# Substitutions in an antibody Fv directed at a DUF1330 protein

The target is a DUF1330 domain-containing protein from Kibdelosporangium. Its site combines two helices with neighboring loops and strands, offering small hydrophobic patches among many charged side chains.

Target sequence: MSAYLLVEAKVRDESAVPAYNVLAARSIAQYDGRYLVRGASAEAENGEPLPSDQVVGVIEFPSMARLKQWHRSPEYAEAMAVRDRAVDVRLLFVDGNV

Starting antibody Fv: VH: EVQLQQSGAEIVRSGASVKLSCAASGFTSNHILIHWVKQRPEQGLEWIGWILISQGITAYAPKFQGKATMTADTSSNTAYLQLSRLTSEDTAVYFCNGLDLTNRKEDEQYWGQGTTLTVSS VL: DVLMTQTPLSLPVSLGDQASISCRSSQSLVYSNGYTALEWYLQKPGQSPKLLIYKVSNRASGVPDRFSGSGSGTDFTLKISRVEAEDLGVYYCFQHLGDPYTFGGGTKLEIK

Modelled complex:
């Protein structure tokens, strides 16, 4: 049913982040994505802790197909073109059963 | 060579408008984040806002909303700052500062040479 | 607005002296990710500003190691261990966390 984009982000240059965020958020909205968590810190209950300089995002999409369409979209490509100065990210695509 | 070339000095009457330019050359793309900064004589620096040339998206300091309008031309890789309803308070040097957002070097930035604006009564 | 207060406003020195410039912000400059949005700039007479220090303490490329930045939260310091003639000019701190971004009022480093 829903699919989830999990984001781990480390900021490189704060001055570039606002422009990247505008483009990324627009691309997500174009593909019916909805932010559930926007750039929050996270606690590790066990195992390797998330580095203290990283934040977590959770974005819900209507389906895994729609999420992957977003990921390959020209709209997200515009955000990716300005991402490298702003942030380092790890993206995980999670198929939900809810 | 990467450069930001600003337009020449302007003398403009109170109440008029002016449009200043900042032309980017030597960049590998048009993904350039341009900040505009104002410096009045014998005073410090004020941030006006930023514009991303490739997308035309902007952010303004609240003080400059309604005073300043930033635009860009992707074909010439040029950012513009229009100032309206000029008063003596607008007499200043205006700098542009540019960040190449495709570049991972977080300390790399470029400054234009500044444009002197004089508002006469 | 985040108020950035620099002291002193004028700092007369002899060549070879140590110089210290203070910058205080009216609120914390720490992003939610822990990074601190504080930079230092030098503007020499007739020139554009030039980045010296970013993220509180990181020297920009080409900046001599006699420049050092320190501080946290709301209280920041720029030090020059041995002032040279090329260091003269006006120093500004700058924050880019809050909207609008703001500069300190400047500190003029000049010869006695």
């Amino acid at each position: 049913m829903s699919a989830y984009l999990l984001v781990e982000a480390k900021v490189r240059d704060e001055s570039a982040v606002p422009a990247y965020n505008v483009l990324a958020a627009r691309s997500i909205a174009q593909y019916d994505g909805r932010y559930l968590v926007r750039g929050a810190s996270a606690e590790a209950e066990n195992g390797e802790p998330l580095p203290s300089d990283q934040v977590v995002g959770v974005i819900e999409f209507p389906s895994m197909a729609r999420l992957k369409q977003w990921h390959r979209s020209p709209e997200y490509a515009e955000a990716m073109a300005v991402r490298d100065r702003a942030v380092d990210v790890r993206l995980l695509f999670v198929d939900g059963n809810v | 060579e990467v450069q930001l070339q600003q337009s020449g000095a302007e003398i403009v009457r109170s109440g008029a408008s002016v449009k200043l330019s900042c032309a980017a050359s030597g960049f590998t793309s048009n993904h350039i984040l341009i900040h505009w900064v104002k410096q009045r004589p014998e005073q410090g620096l004020e941030w006006i806002g930023w514009i991303l040339i490739s997308q035309g998206i902007t952010a303004y300091a609240p003080k400059f909303q309604g005073k300043a309008t930033m635009t860009a031309d992707t074909s010439s890789n040029t950012a513009y700052l229009q100032l309206s309803r000029l008063t003596s308070e607008d007499t200043a040097v205006y700098f542009c500062n540019g960040l190449d957002l495709t570049n991972r070097k977080e300390d790399e930035q470029y400054w234009g040479q500044g444009t002197t604006l004089t508002v006469s009564s | 607005d985040v108020l950035m207060t620099q002291t002193p406003l004028s700092l007369p020195v002899s060549l070879g002296d140590q110089a210290s410039i203070s910058c205080r912000s009216s609120q914390s400059l720490v992003y939610s990710n822990g990074y601190t949005a504080l930079e230092w700039y030098l503007q020499k007479p007739g020139q554009s500003p030039k980045l010296l220090i970013y993220k509180v303490s990181n020297r920009a490329s080409g900046v001599p190691d006699r420049f050092s930045g320190s501080g946290s939260g709301t209280d920041f310091t720029l030090k020059i261990s041995r002032v040279e003639a090329e260091d003269l000019g006006v120093y500004y701190c700058f924050q880019h966390l809050g909207d609008p971004y703001t500069f300190g009022g400047g500190t003029k480093l000049e010869i006695k």

Every structure and binding outcome described here is computed rather than measured. Numbering is sequential along each chain, not by an antibody convention.

At the start, heavy-chain CDR-H1 and CDR-H2 rest on the target's helices, CDR-H3 runs past target R85, and the light chain meets target V11 through S15. Each design is built from and compared with the template, the best sequence so far.

## Light-chain Y35→H + H96→N

Y35, in CDR-L1, lies against target V11, E14 and D53, hydrogen bonding to D53 and the V11 backbone. H96, in CDR-L3, contacts target E14 and S15.

Computed binding goes up, and this design becomes the template. Light-chain H35 and N33 now hydrogen bond to target E14, while N96 only grazes S15. Better pairing with that carboxylate may explain the gain, though neither substitution is tested alone.

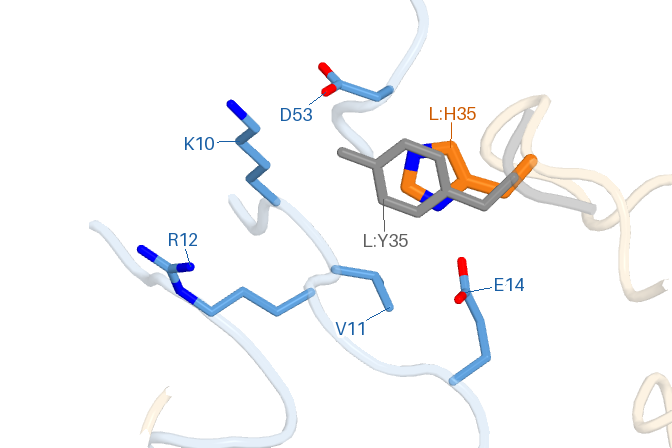
Light-chain Y35→H near target V11, E14 and D53, with the old side chain gray, the new one orange and target residues blue. Dashes in these pictures mark polar contacts in a single prediction; the text follows the consensus of the predictions, so the two can differ.

## Heavy-chain L99→E + light-chain H35→Q

L99, in CDR-H3, leans on target R85, while H35 contacts target D53 and hydrogen bonds to E14.

The design scores far below the template in the prediction. E99 forms a salt bridge with target R85, but Q35 loses the E14 bond, and heavy-chain L101 loses a backbone-to-backbone hydrogen bond with R85. The new charge pair apparently cannot compensate.

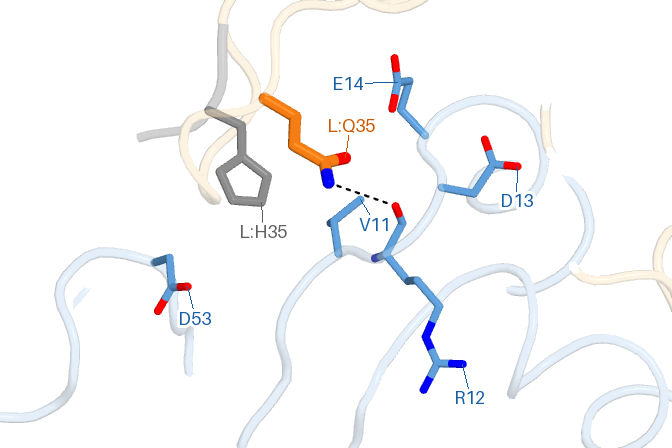
Light-chain H35→Q near target R12, E14 and D53.

## Heavy-chain L101→F + T102→R

L101, in CDR-H3, sits against target A16, V82 and R85. T102 only brushes target A81 and D84.

The pair is predicted to be severely damaging. No reliable complex emerges, so contacts cannot explain the result, although a rigid ring may fit the leucine's space poorly.

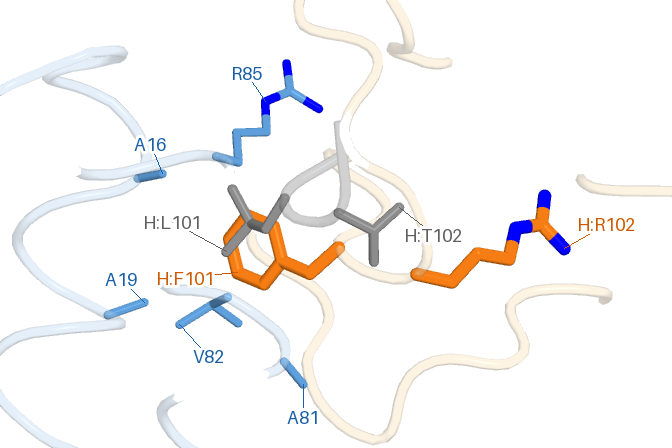
Heavy-chain L101→F + T102→R near target A16, A81, V82 and R85.

## Heavy-chain E106→M + light-chain N96→G

E106, in CDR-H3, touches target D13 and makes a backbone hydrogen bond with R85. N96 has marginal contact with target S15.

Computed binding goes down. M106 keeps those contacts and adds target R12, while G96 has no lasting partner. Heavy-chain L52 and L101 lose packing against target V82 and R85, respectively, but the cause of the decline is unclear.

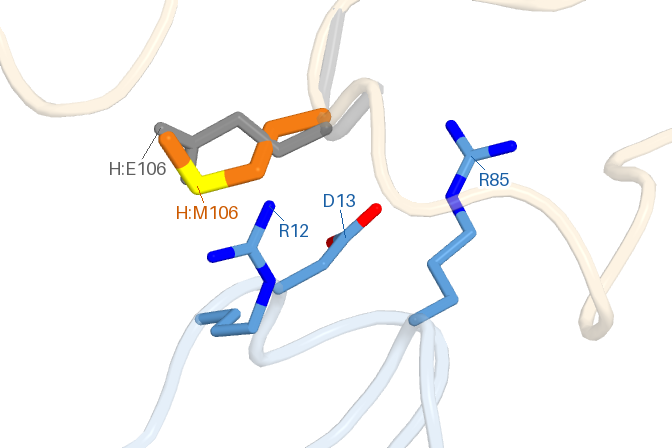
Heavy-chain E106→M near target R12, D13 and R85.

## Heavy-chain R104→N + E106→Y

R104, in CDR-H3, forms a salt bridge with target D88 and contacts D84 and the like-charged R12. E106 meets target D13 and R85.

This design comes out behind in the prediction. N104 loses the salt bridge, and Y106 lies against target R12 and D13 without the R85 bond. These polar losses probably outweigh any relief of repulsion between the arginines.

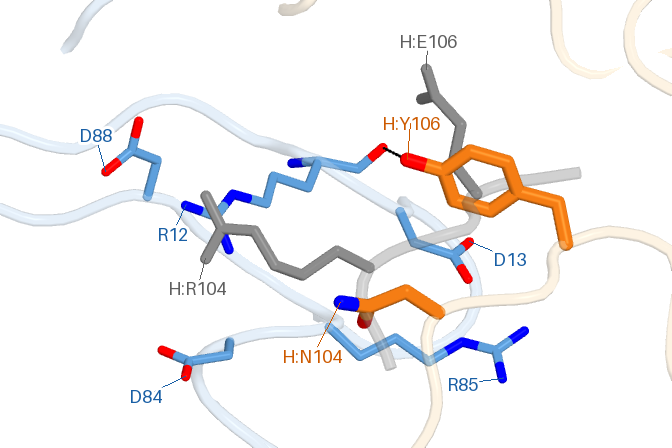
Heavy-chain R104→N + E106→Y near target R12, D13, R85 and D88.

## Heavy-chain L33→N + L101→R

L33, in CDR-H1, skims target S15, A16 and A19. L101 occupies the patch beside target A16 and V82.

Computed binding falls sharply, and the antibody cannot be placed reliably. Plausibly, polar groups suit this hydrophobic patch poorly, especially a positive charge near target R85.

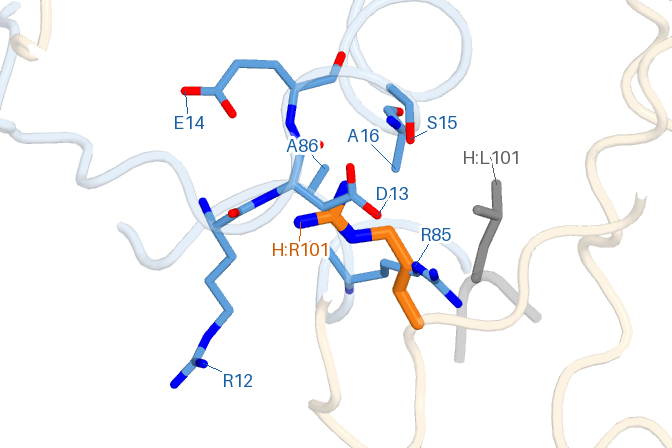
Heavy-chain L101→R, laid onto the template's pose, near target A16 and R85.

## Heavy-chain L99→K + light-chain S32→T

L99 rests against target R85. S32, in CDR-L1, lightly touches target G39, S41 and V55.

The substitutions are predicted to be damaging. K99 hydrogen bonds to target S15 but brings positive charge close to R85, while T32 remains peripheral. Repulsion may contribute, yet the design with E99 also falls behind, suggesting that an uncharged residue suits this position.

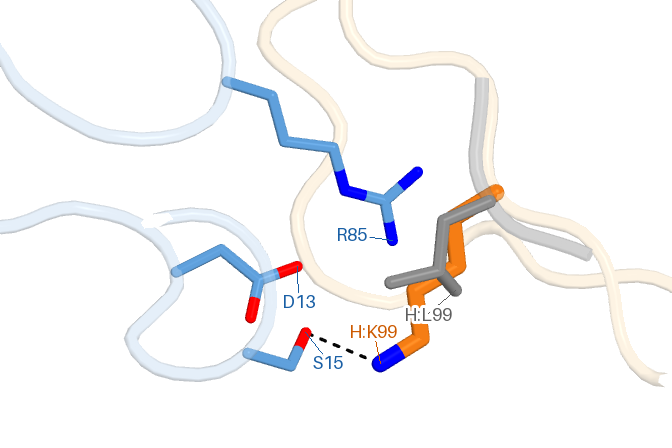
Heavy-chain L99→K near target S15 and R85.

## Heavy-chain N103→S + light-chain N33→S

N103, in CDR-H3, grazes target R85. N33, in CDR-L1, contacts target D53 and hydrogen bonds to E14.

The design comes out ahead in the prediction and becomes the template. S103 stays marginal, but S33 keeps the E14 bond and, along with light-chain H35, now touches target V11. A smaller side chain may let CDR-L1 settle closer, although the credit belongs to the pair.

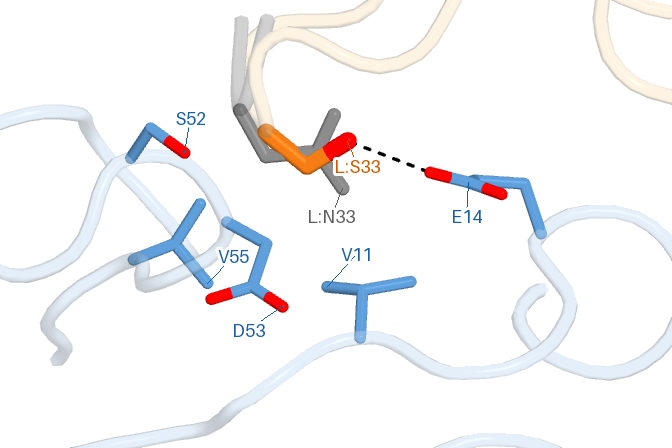
Light-chain N33→S near target V11, E14 and D53.

## Heavy-chain L101→W + light-chain H35→W

L101 contacts target A16, V82 and R85. H35 lies against target V11, E14 and D53, hydrogen bonding to E14.

Predicted binding drops steeply. With no trustworthy pose to inspect, crowding by one or both bulky indole rings remains a conjecture.

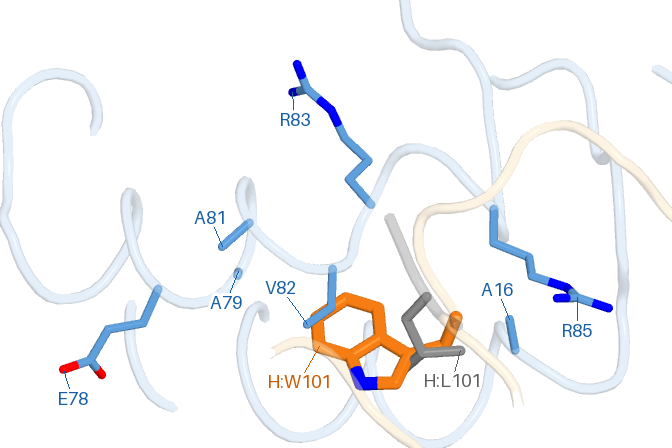
Heavy-chain L101→W, laid onto the template's pose, near target A16, V82 and R85.

## Light-chain S32→E + L97→F

S32 sits loosely beside target G39, S41 and V55. L97, in CDR-L3, has no persistent target contact.

The pair is predicted to be advantageous and is carried into the template. E32 hydrogen bonds to both the side chain and backbone of target S41, and heavy-chain K105 gains a backbone hydrogen bond with target R85. Glutamate's reach offers a likely explanation, but F97, still without a steady partner, could help indirectly.

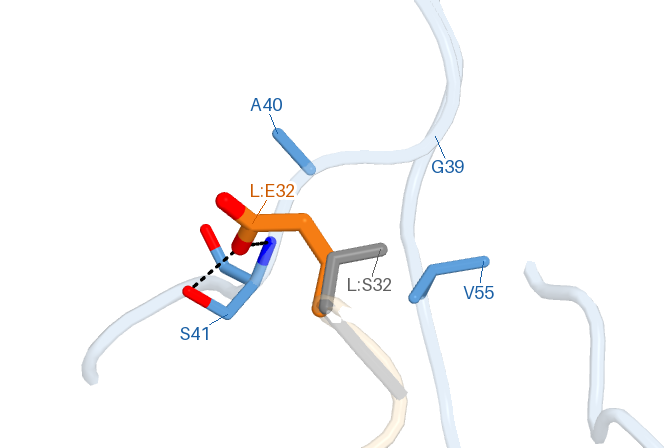
Light-chain S32→E near target G39, S41 and V55.

## Heavy-chain L52→F + light-chain E32→N

L52, in CDR-H2, brushes target A19, L23 and V82, while E32 is hydrogen bonded to target S41.

The prediction puts this design far behind and yields no dependable complex. Asparagine may be too short to reach target S41, or phenylalanine may crowd the helices.

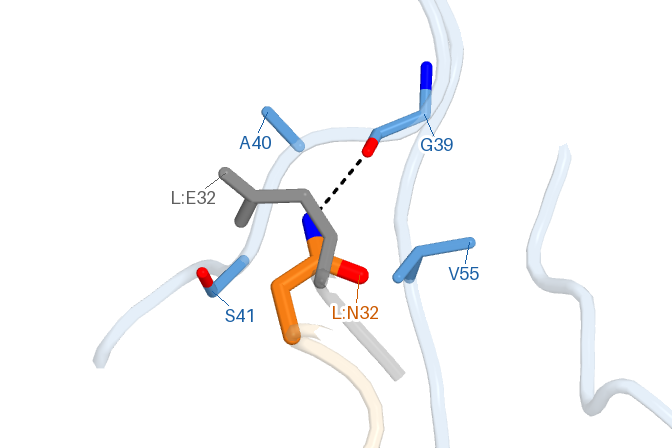
Light-chain E32→N near target G39, S41 and V55.

## Heavy-chain R104→N + light-chain S33→K

In this template, R104 makes its salt bridge with target D84. S33 touches target V11 and hydrogen bonds to E14.

Computed binding goes down markedly. N104 merely grazes target R12, and K33 contacts V55 in place of V11 and E14. Losing polar anchors on both chains probably accounts for the decline.

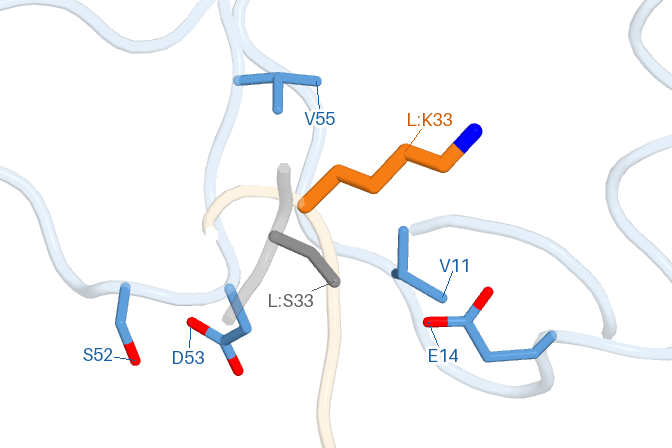
Light-chain S33→K near target V11, E14 and V55.

## Heavy-chain L101→A + R104→K

L101 spans target A16 and V82 and shares a backbone bond with R85. R104 pairs with target D84.

The design scores far below the template in computed binding. A101 retains only target V82, and K104 finds no stable partner. Alanine seems too small to fill the patch, and positive charge alone may not replace arginine's broad guanidinium group.

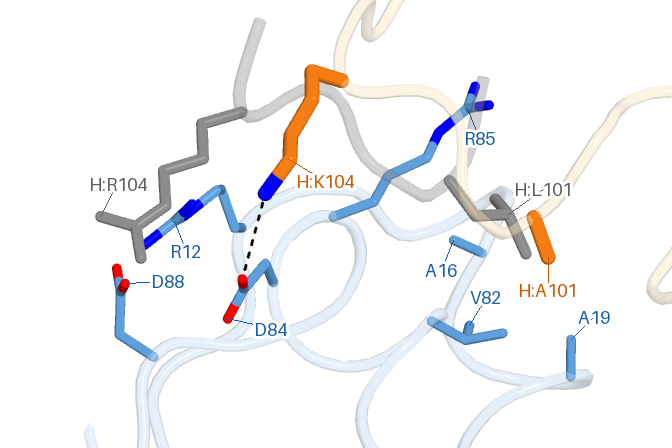
Heavy-chain L101→A + R104→K near target A16, V82, D84 and R85.

## Light-chain E32→T + G34→L

E32 holds target S41 by hydrogen bonds, and G34, also in CDR-L1, just reaches target S52.

These substitutions are predicted to be strongly damaging. T32 loses the S41 bonds, L34 makes only faint contacts, and light-chain S33 lets go of target V11 and E14. Threonine probably lacks the reach, and replacing glycine may reshape the loop.

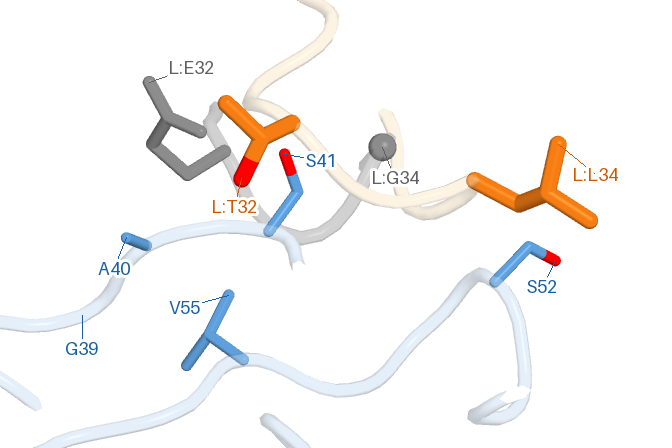
Light-chain E32→T + G34→L near target S41, S52 and V55.

## Heavy-chain L101→M + E108→R

L101 contacts target A16 and V82. Both it and E108, also in CDR-H3, make backbone hydrogen bonds with target R85.

The pair is predicted to be tolerated, with binding about level, and the template stays. M101 preserves the leucine's contacts, and R108 keeps its R85 bond. Flexible methionine apparently fits the same space, while a bond through the binder's backbone can survive a charge reversal.

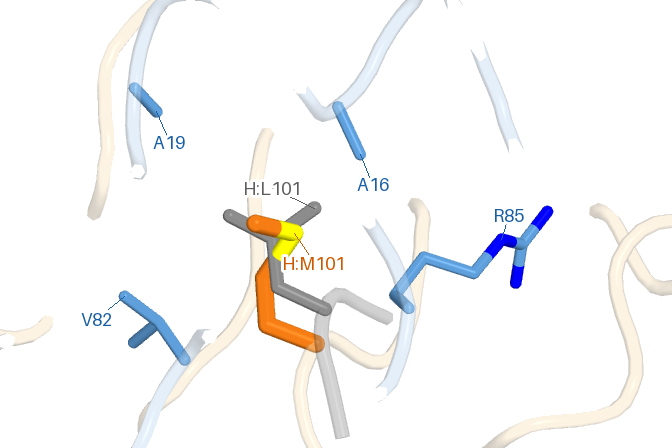
Heavy-chain L101→M near target A16, V82 and R85.

## Heavy-chain S103→K + light-chain E32→Y

S103 lightly touches target D84 and R85, and E32 hydrogen bonds to target S41.

This design comes out far behind in the prediction. K103 remains marginal, Y32 trades the S41 bonds for contact with target V11 and V55, and heavy-chain L101 loses its backbone bond with R85. Aromatic packing seems a poor exchange for those hydrogen bonds.

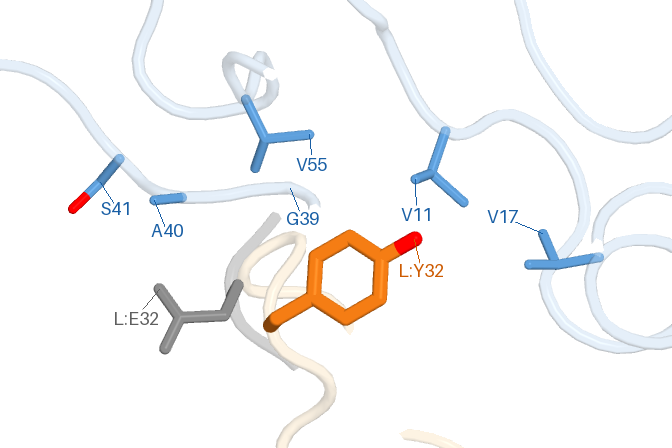
Light-chain E32→Y near target V11, S41 and V55.

## What the target asks of a binder

The best design overall carries heavy-chain N103→S and light-chain S32→E + N33→S + Y35→H + H96→N + L97→F. Its computed binding is far above that of the start, and its interface is modelled with confidence.

Final sequence: VH: EVQLQQSGAEIVRSGASVKLSCAASGFTSNHILIHWVKQRPEQGLEWIGWILISQGITAYAPKFQGKATMTADTSSNTAYLQLSRLTSEDTAVYFCNGLDLTSRKEDEQYWGQGTTLTVSS VL: DVLMTQTPLSLPVSLGDQASISCRSSQSLVYESGHTALEWYLQKPGQSPKLLIYKVSNRASGVPDRFSGSGSGTDFTLKISRVEAEDLGVYYCFQNFGDPYTFGGGTKLEIK

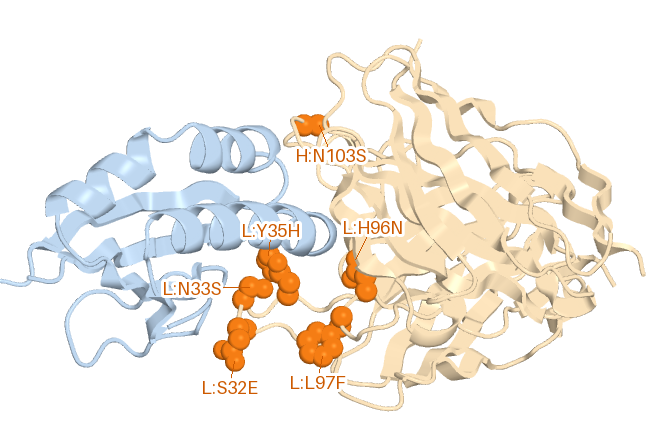
The final complex, with the target pale blue, the binder pale orange and side chains that differ from the start as orange spheres.

Because substitutions come in pairs, preferences at single positions are inferences. In the heavy chain, the predictions favor a CDR-H3 that keeps its backbone hydrogen bonds with target R85. They favor leucine at 99, leucine or methionine at 101 against target A16 and V82, and arginine at 104 near target D84 and D88. Heavy-chain H31, W50, Q55 and I57 cover the helices, but their alternatives are untested.

In the light chain, the predictions favor glutamate at 32 to reach target S41, serine at 33 to bond with E14, and histidine at 35 against V11 and D53. They disfavor designs with charge at heavy-chain 99, an aromatic, charged or very small residue at heavy-chain 101, or a replacement for heavy-chain R104 or light-chain E32.